# Reading an antibody interface on Sui1

An arginine on a strand near the C-terminus marks this site on the bacterial translation initiation factor Sui1. Around it lie another strand arginine, glycine-containing loops and a helix. The binder is an antibody Fv with a heavy chain (HC) and a light chain (LC), each numbered sequentially. Every structure here is predicted, and every change in binding is a model's estimate rather than a measurement.

Target: MALVYSTDGGRMCPQCRQPQPSCRCAETARQAVRGDGNVRVSRERAGRGGKTVTLVRGLALDETALAALGKRLRSACGAGGALKDGVLEIQGDHVERVLELLAREGHSARRSGG

Starting design: VH: QVQLQESGAEVMKPGASVKISCKATGYTFTNSDMEWVKQRPGHGLEWIGEIDPKEGDTYYNEKFKGKATFTADTSSNTAYMQLSSLTSEDSAVYYCARKYRHIDYWGQGTTLTVSS VL: DIELTQSPATLSVTPGDSVSLSCRASQSVYRLLHWYQQKSHESPRLLIKYATTLESGIPSRFSGSGSGTDFTLSINSVETEDFGMYFCQQDYSDPYTFGGGTKLEIK

This is the structural model for those sequences.
């Protein structure tokens, strides 16, 4: 979670009003939760040549945790993919496998009716 | 702080319909799902279903399909459950509960009595 | 439907005793198992989420363990305010289900 920095600086951050050495705006942005907690898994055709992809939306994780989870999901499915705007993409049709993998990671998720 | 305020107790006749409200405060209403749960003595807690107020999607326990209907009003941050064709089996305490990753906050419960 | 079977149905104890409450799922729910306390005439209160994680504001005498199909809620040195009903709940698969509950009562 957030780290505490104990340093003195002369300049104040215009956003958080903390001294610049104590400013955590960049760290907070990286740690900001990207999803809304309503986790949905869907099978869709992506703009990747119209191929089937599995999308995971709504995970309430920061960018670092999302990227790490995405890597684990893609590795477990033996598939490529991406992370875009808080949405994990796994190439191929892996909805059931992804639901199981998410449950192992402690994420309650639903198949969305897409 | 998250608060879920349900509408007051209801006494209804068999065959009627009732609409229970759940007003949410202290969080962004559209960033969580709303669950509905029935509690009767001797039957424990039964999940009725869920509404996603952001998308309007609903998910029902098959046992309650045709009995319960969920709606949500994002302008008033209020979720609703309508119960139709009431019978004595519908007499229970009904809870709304927020799900943000897991169910974390519950309303105070609405007691429904259906008497013939 | 995933059935959650809690045992015992009733547990009679003296304050200061340590107790364990069991919840068994009919199939794996992984870590998607949560514990709630419900006192008389109150709504449920979340105690433990994801089988083992203590909810903020809950006393540390409560703990959870297990995964898959076998789960335990432990209360170390029961206090008088702990008497009431305890339910487990899974949200891995629809319909979400609750255990039948364990009543913790004074001996």
């Amino acid at each position: 979670m957030a780290l505490v920095y104990s340093t003195d600086g002369g300049r104040m951050c215009p956003q958080c009003r903390q001294p610049q050495p104590s400013c955590r705006c960049a760290e907070t942005a990286r740690q900001a939760v990207r999803g809304d907690g309503n986790v949905r898994v869907s099978r869709e055709r992506a703009g990747r040549g119209g191929k089937t992809v599995t999308l995971v939306r709504g995970l309430a994780l920061d960018e670092t945790a999302l990227a790490a989870l995405g890597k684990r999901l893609r590795s477990a499915c033996g598939a490529g993919g991406a992370l875009k705007d808080g949405v994990l993409e796994i190439q191929g049709d892996h909805v059931e496998r992804v639901l199981e993998l998410l449950a192992r990671e402690g994420h309650s998720a639903r198949r969305s009716g897409g | 702080q998250v608060q879920l305020q349900e509408s007051g107790a209801e006494v209804m006749k068999p065959g009627a319909s009732v609409k229970i409200s759940c007003k949410a405060t202290g969080y962004t209403f559209t960033n969580s799902d709303m669950e509905w749960v029935k509690q009767r003595p001797g039957h424990g807690l039964e999940w009725i279903g869920e509404i996603d107020p952001k998308e309007g999607d609903t998910y029902y326990n098959e046992k309650f399909k045709g009995k319960a209907t969920f709606t949500a009003d994002t302008s008033s941050n209020t979720a609703y459950m309508q119960l139709s064709s009431l019978t004595s089996e519908d007499s229970a305490v009904y809870y709304c509960a927020r799900k943000y990753r897991h169910i974390d906050y519950w309303g105070q419960g609405t007691t429904l009595t259906v008497s013939s | 439907d995933i059935e959650l079977t809690q045992s015992p149905a009733t547990l009679s104890v003296t304050p200061g005793d340590s107790v364990s409450l069991s919840c068994r799922a009919s199939q794996s729910v992984y870590r998607l198992l949560h514990w709630y306390q419900q006192k008389s005439h109150e709504s449920p209160r979340l105690l433990i989420k994801y089988a083992t994680t203590l909810e903020s504001g809950i006393p540390s005498r409560f703990s959870g363990s297990g995964s898959g199909t076998d789960f335990t809620l432990s209360i170390n040195s029961v206090e008088t305010e702990d008497f009431g009903m305890y339910f487990c709940q899974q949200d891995y698969s629809d319909p979400y289900t609750f255990g039948g509950g364990t009543k913790l009562e004074i001996k």

Each mutant is made from, and compared with, the best design so far, called the template. Binder residues carry HC or LC; all others belong to the target.

## HC E50Q/LC L32Q

What do glutamines in CDR-H2 and CDR-L1 do?

Result: The mutant scores far below the template. HC E50 forms salt bridges with R40 and R110, while LC L32 rests against A103, G106, H107 and S108. The mutations remove a charge and a hydrophobic side chain together, and the model cannot place the mutant reliably, so neither can be singled out.

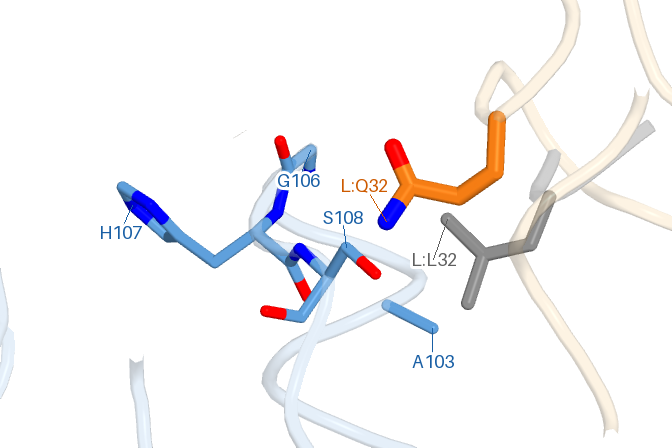
LC L32Q beside target A103, G106, H107 and S108, with the old side chain gray, the new one orange and target residues blue. The close-ups each come from a single predicted structure, whose polar contacts are dashed; the discussion ignores those that don't recur across predictions.

## HC R101G/HC D104N/LC Y92K

How does changing both CDR3 loops affect the ranking?

Result: It ranks better and becomes the template. LC K92 keeps the tyrosine's contact with A103 and adds a salt bridge to E100 on the helix. HC G101 gives up the arginine's packing and backbone hydrogen bond at A60, and HC 104 has no lasting contact either way. The new charge pair is a plausible contributor, though not isolated here.

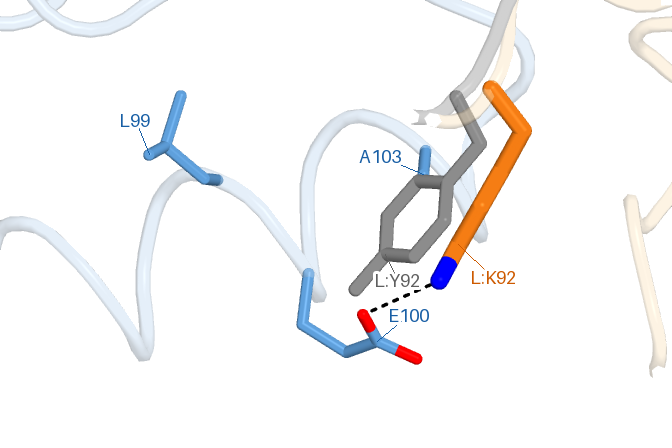
LC Y92K with target L99, E100 and A103.

## HC D57E/HC Y100R

What follows from a longer acid in CDR-H2 and an arginine in CDR-H3?

Result: A predicted gain, and both mutations are kept. HC Y100 lies against D36, G37 and A60; the arginine keeps only D36, whose charge may suit it, although no salt bridge appears. HC E57 just reaches S112 and G113. The backbones of HC K99 and HC G101 now hydrogen-bond to N38, while that of HC D33 lets go, so a reseated loop may matter too.

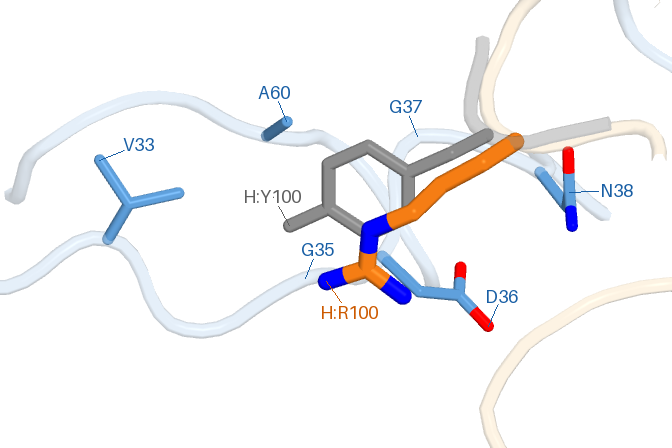
HC Y100R with target V33, G35, D36, G37, N38 and A60.

## LC K92H

Can histidine stand in for this CDR-L3 lysine?

Result: The mutant is less likely to bind, by the model. Histidine, shorter and mostly uncharged, loses the E100 salt bridge and only grazes A103 and A109. The bridge from HC D52 to R40 also goes. Lysine's reach and charge both appear useful.

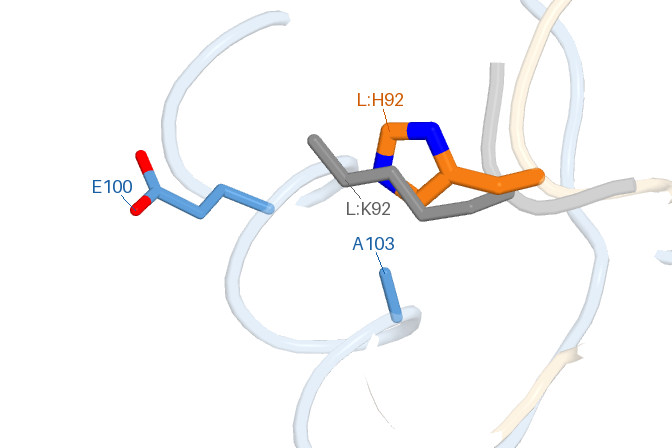
LC K92H with target E100 and A103.

## HC E50L/LC Y50F

What happens when both CDR2 loops become more hydrophobic?

Result: The mutant ranks about level, and the template stays. HC L50 packs against R110 in place of bridging both arginines. HC D33 and HC D52 switch from R40 to R110, joined by HC E57, so neighbouring acids may compensate. LC 50 only brushes G106 with either ring.

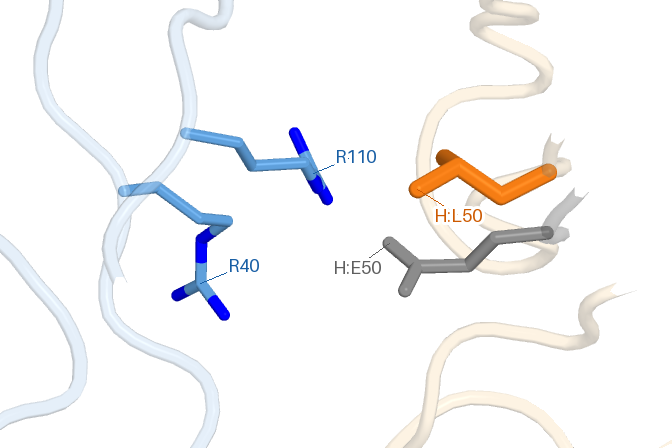
HC E50L with target R40 and R110.

## LC Y30Q/LC Y50Q

How do glutamines compare with tyrosines in CDR-L1 and CDR-L2?

Result: The pair is predicted to impair binding. LC Q30 retains the hydrogen bond to E100 and contact with A103 and R104, but no longer packs against E100. LC Q50 gains a hydrogen bond to the G106 backbone, while HC G101 loses its bond to N38. Reduced cover of the helix may outweigh the new polar contacts.

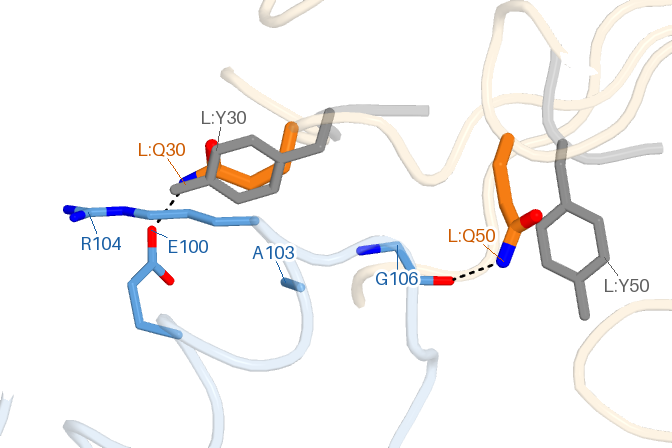
LC Y30Q/LC Y50Q with target E100, A103, R104 and G106.

## LC R31M

What is the effect of removing this CDR-L1 charge?

Result: Predicted binding is essentially unchanged, and the arginine stays. It hydrogen-bonds to the backbone of R104 and E105 in the starting design, but in this template merely skims E105 and G106. Methionine makes no lasting contact, so there seems little to lose.

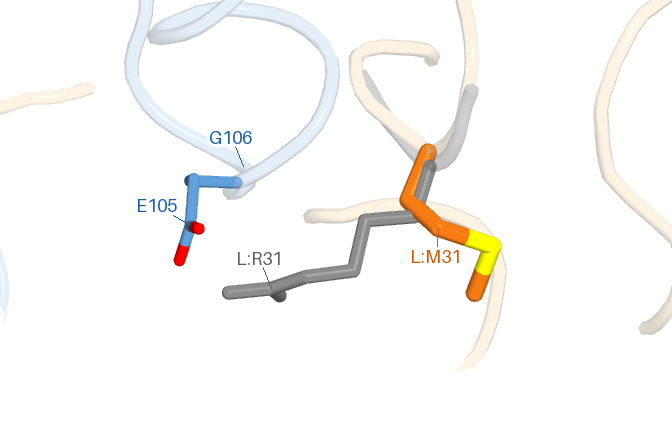
LC R31M with target E105 and G106.

## LC K92G

How does the design fare without a side chain here?

Result: It scores below the template. Glycine loses the E100 salt bridge and most of the contact with A103. Like histidine, it is tested alone, strengthening the inference that a long cation suits this spot.

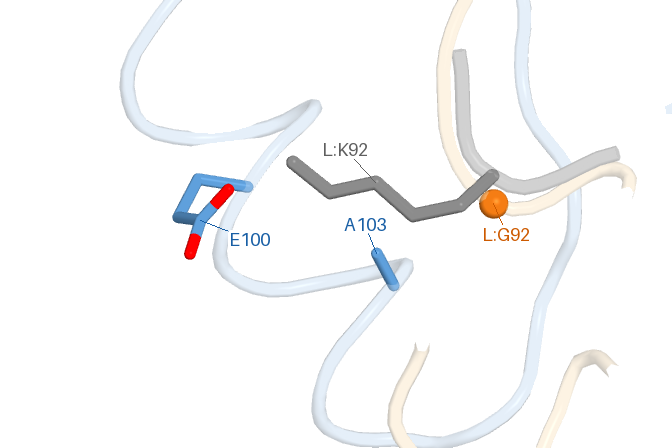
LC K92G with target E100 and A103.

## HC Y59D/HC K99F/LC Y50L

What comes of altering CDR-H2, CDR-H3 and CDR-L2 together?

Result: A large predicted loss. HC D59 abandons the tyrosine's packing against R110. HC F99 touches R110 and removes a positive charge near it, but loses the lysine's hydrogen bonds to N38 and S108. LC D94 also loses its R110 salt bridge, while LC 50 remains marginal. The HC mutations are the likelier causes, though their shares are unknown.

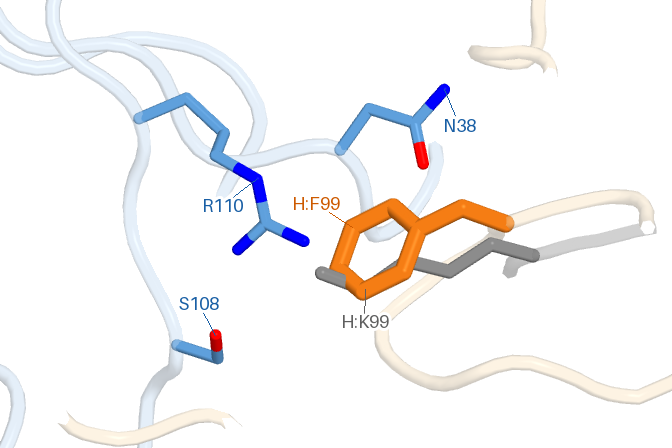
HC K99F with target N38, S108 and R110.

## HC P53L

What does replacing the CDR-H2 proline do?

Result: The mutant is more likely to bind, by the model, and becomes the template. Neither residue holds a contact with the target, but nearby HC E57 now packs against S112. Removing proline's backbone constraint may let the loop settle differently; direct contacts do not explain the gain.

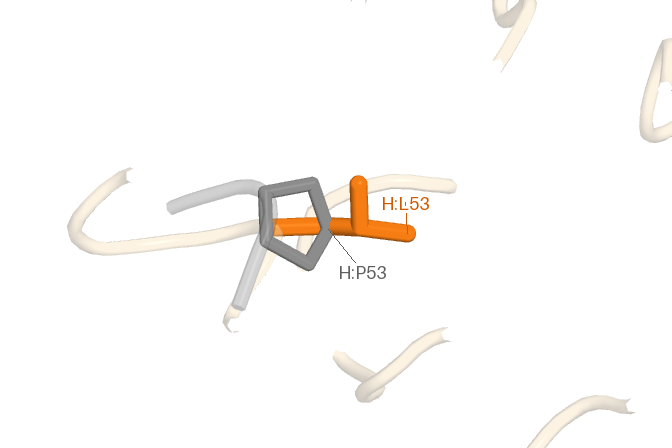
HC P53L, with no target residue near enough to draw.

## LC L32F/LC D91N

How does a ring in CDR-L1 combine with an amide in CDR-L3?

Result: The mutant ranks worse. LC F32 touches the same residues as leucine, and LC N91 keeps its backbone hydrogen bond to S108 but stops packing there. HC K99 loses its bond to S108, and LC K92 its bridge to E100. Extra bulk or the missing charge may unsettle these neighbours.

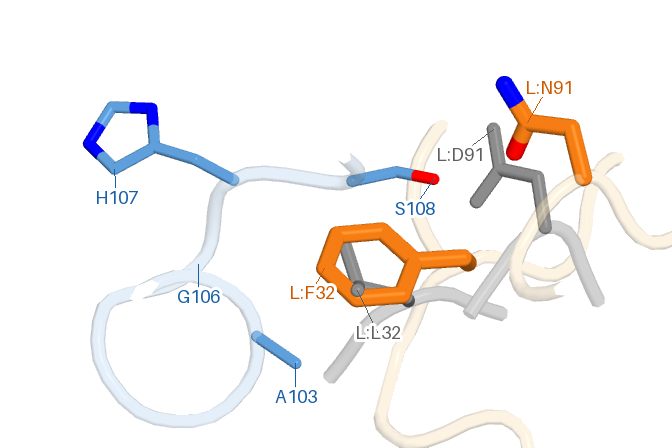
LC L32F/LC D91N with target A103, G106, H107 and S108.

## HC D33I/LC D94N

What if CDR-H1 and CDR-L3 each give up an acid?

Result: There is no clear predicted gain or loss, so neither mutation is kept. HC I33 packs against N38 and R110, giving up the N38 hydrogen bond and R40 salt bridge. LC N94 releases R110, and HC E50 releases R40. However, HC E55 now pairs with target R40 and R57, perhaps offsetting these losses.

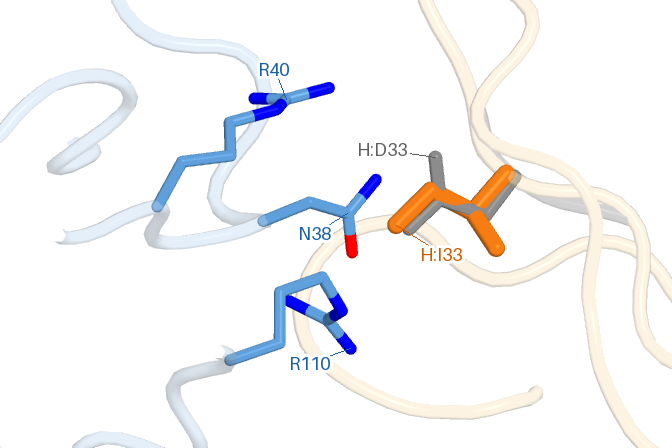
HC D33I with target N38, R40 and R110.

## HC D52N/LC L32S

How do small, neutral polar residues fare in CDR-H2 and CDR-L1?

Result: The pair is predicted to impair binding greatly. HC N52 loses the R40 salt bridge. LC S32 hydrogen-bonds to S108 but forfeits leucine's packing from A103 to S108, and HC K99 loses its own S108 bond. Because another mutant sheds the HC D52 bridge to R40 without penalty, the lost leucine is a reasonable suspect.

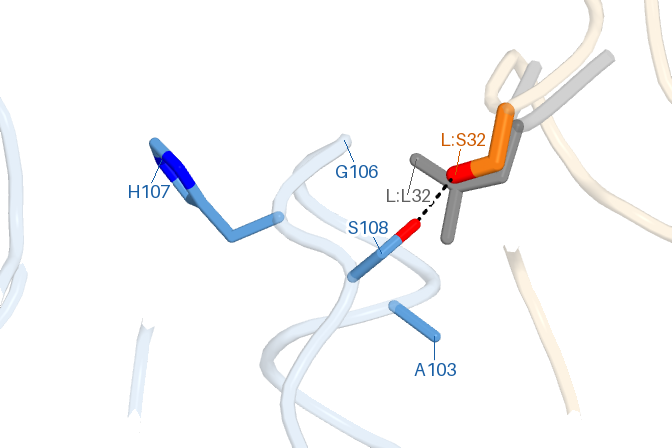
LC L32S with target A103, G106, H107 and S108.

## LC L32F/LC D94L

What about pairing the CDR-L1 phenylalanine with a CDR-L3 leucine?

Result: This mutant ranks far worse. LC F32 now misses A103, and LC L94 trades the R110 salt bridge for packing. Hydrogen bonds from HC K99 to S108 and LC Y30 to E100 disappear. Both phenylalanine mutants disturb S108 and E100 contacts, suggesting a poor fit, though LC L94 may add to the cost.

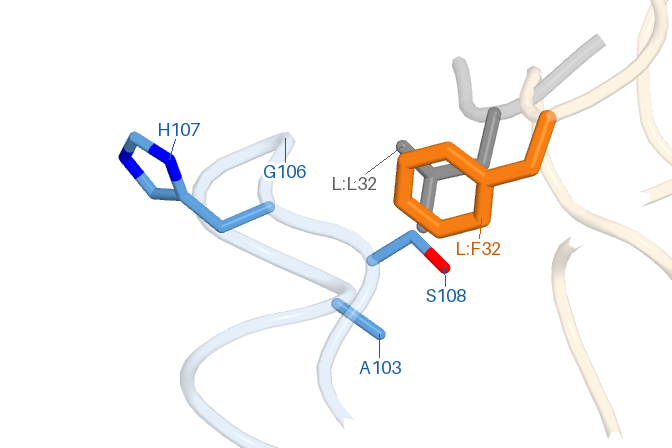
LC L32F with target A103, G106, H107 and S108.

## HC S32T/HC R100Y

What happens when tyrosine returns to CDR-H3, alongside a CDR-H1 threonine?

Result: A predicted loss. HC Y100 packs against D36 as arginine does, HC 32 still only grazes D36 and N38, and HC E57 slips off S112. The outcome fits a preference for positive charge near D36, but the contacts change little and the threonine could contribute.

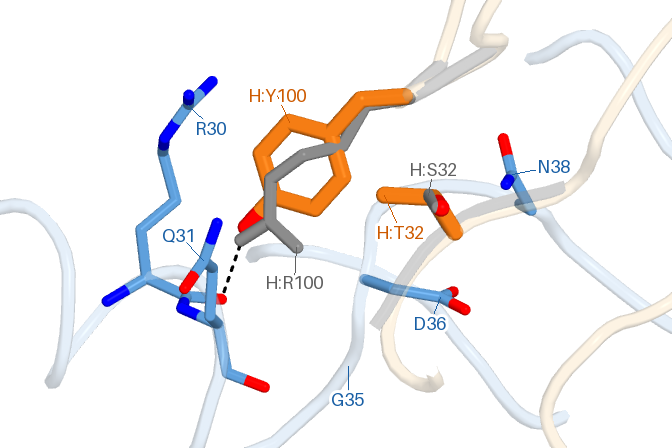
HC R100Y/HC S32T with target R30, Q31, G35, D36 and N38, the old binder overlaid on the new pose.

## HC Y59R/LC Y30F/LC D94N

How does this combination across CDR-H2, CDR-L1 and CDR-L3 compare?

Result: It scores neither clearly above nor below the template, which stays. HC R59 still packs against R110 despite their like charges. LC N94 and LC Y96 let go of R110, but HC D33 and HC D52 form bridges to it. LC F30 loses the E100 hydrogen bond yet keeps all its helix packing, suggesting that the ring matters more than the hydroxyl.

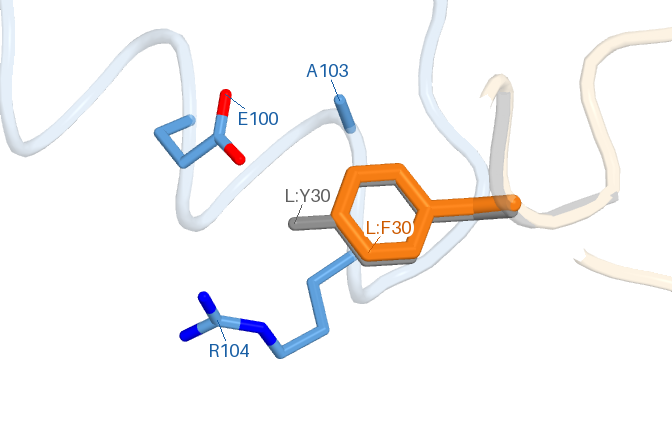
LC Y30F with target E100, A103 and R104.

## LC Y50K

What does a lysine do in CDR-L2?

Result: The mutant is about as likely to bind, by the model, and is not adopted. Lysine turns a glancing contact into a hydrogen bond with the G106 backbone. At the edge of the interface, such a bond may merely replace one to water.

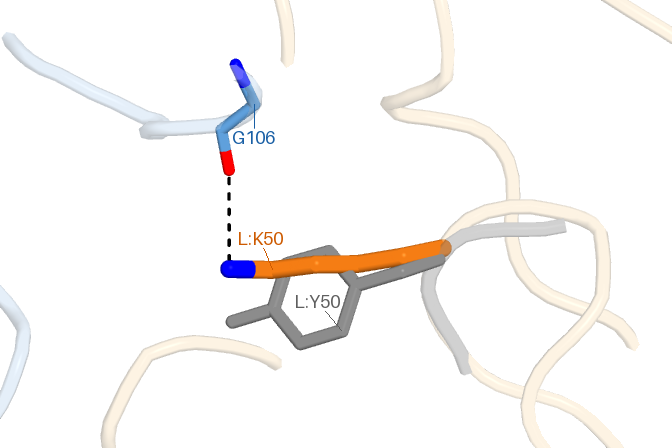
LC Y50K with target G106.

## The final design

The best design carries HC P53L/HC D57E/HC Y100R/HC R101G/HC D104N/LC Y92K. It ranks far better than the start, and its interface is predicted with confidence.

Final sequence: VH: QVQLQESGAEVMKPGASVKISCKATGYTFTNSDMEWVKQRPGHGLEWIGEIDLKEGETYYNEKFKGKATFTADTSSNTAYMQLSSLTSEDSAVYYCARKRGHINYWGQGTTLTVSS VL: DIELTQSPATLSVTPGDSVSLSCRASQSVYRLLHWYQQKSHESPRLLIKYATTLESGIPSRFSGSGSGTDFTLSINSVETEDFGMYFCQQDKSDPYTFGGGTKLEIK

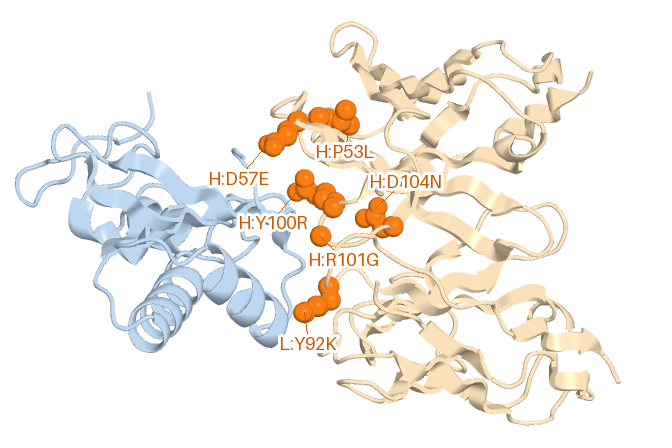
The final complex, with the target pale blue, the binder pale orange and side chains that differ from the start as orange spheres.

## What the target wants

Along the helix and following loop, the predictions favor lysine at LC 92 for E100, an aromatic ring at LC 30, and leucine at LC 32 against A103 and G106 to S108. Every mutant replacing that leucine scores lower, though each carries another mutation.

Around R40 and R110, they favor a cluster of acids, drawn from HC D33, HC E50, HC D52 and LC D94, with a large side chain at HC 59. Individual salt bridges seem dispensable when other acids take over. HC K99 and LC D91 hold S108, the CDR-H3 backbone meets N38, and arginine at HC 100 appears to suit D36. Leucine is preferred to proline at HC 53, apparently indirectly.

The predictions argue against shortening or neutralizing LC K92, making LC 32 polar or bulkier, and disrupting the hydrogen bonds around S108. Changes at LC 31 and LC 50 offer no predicted gain among those tried.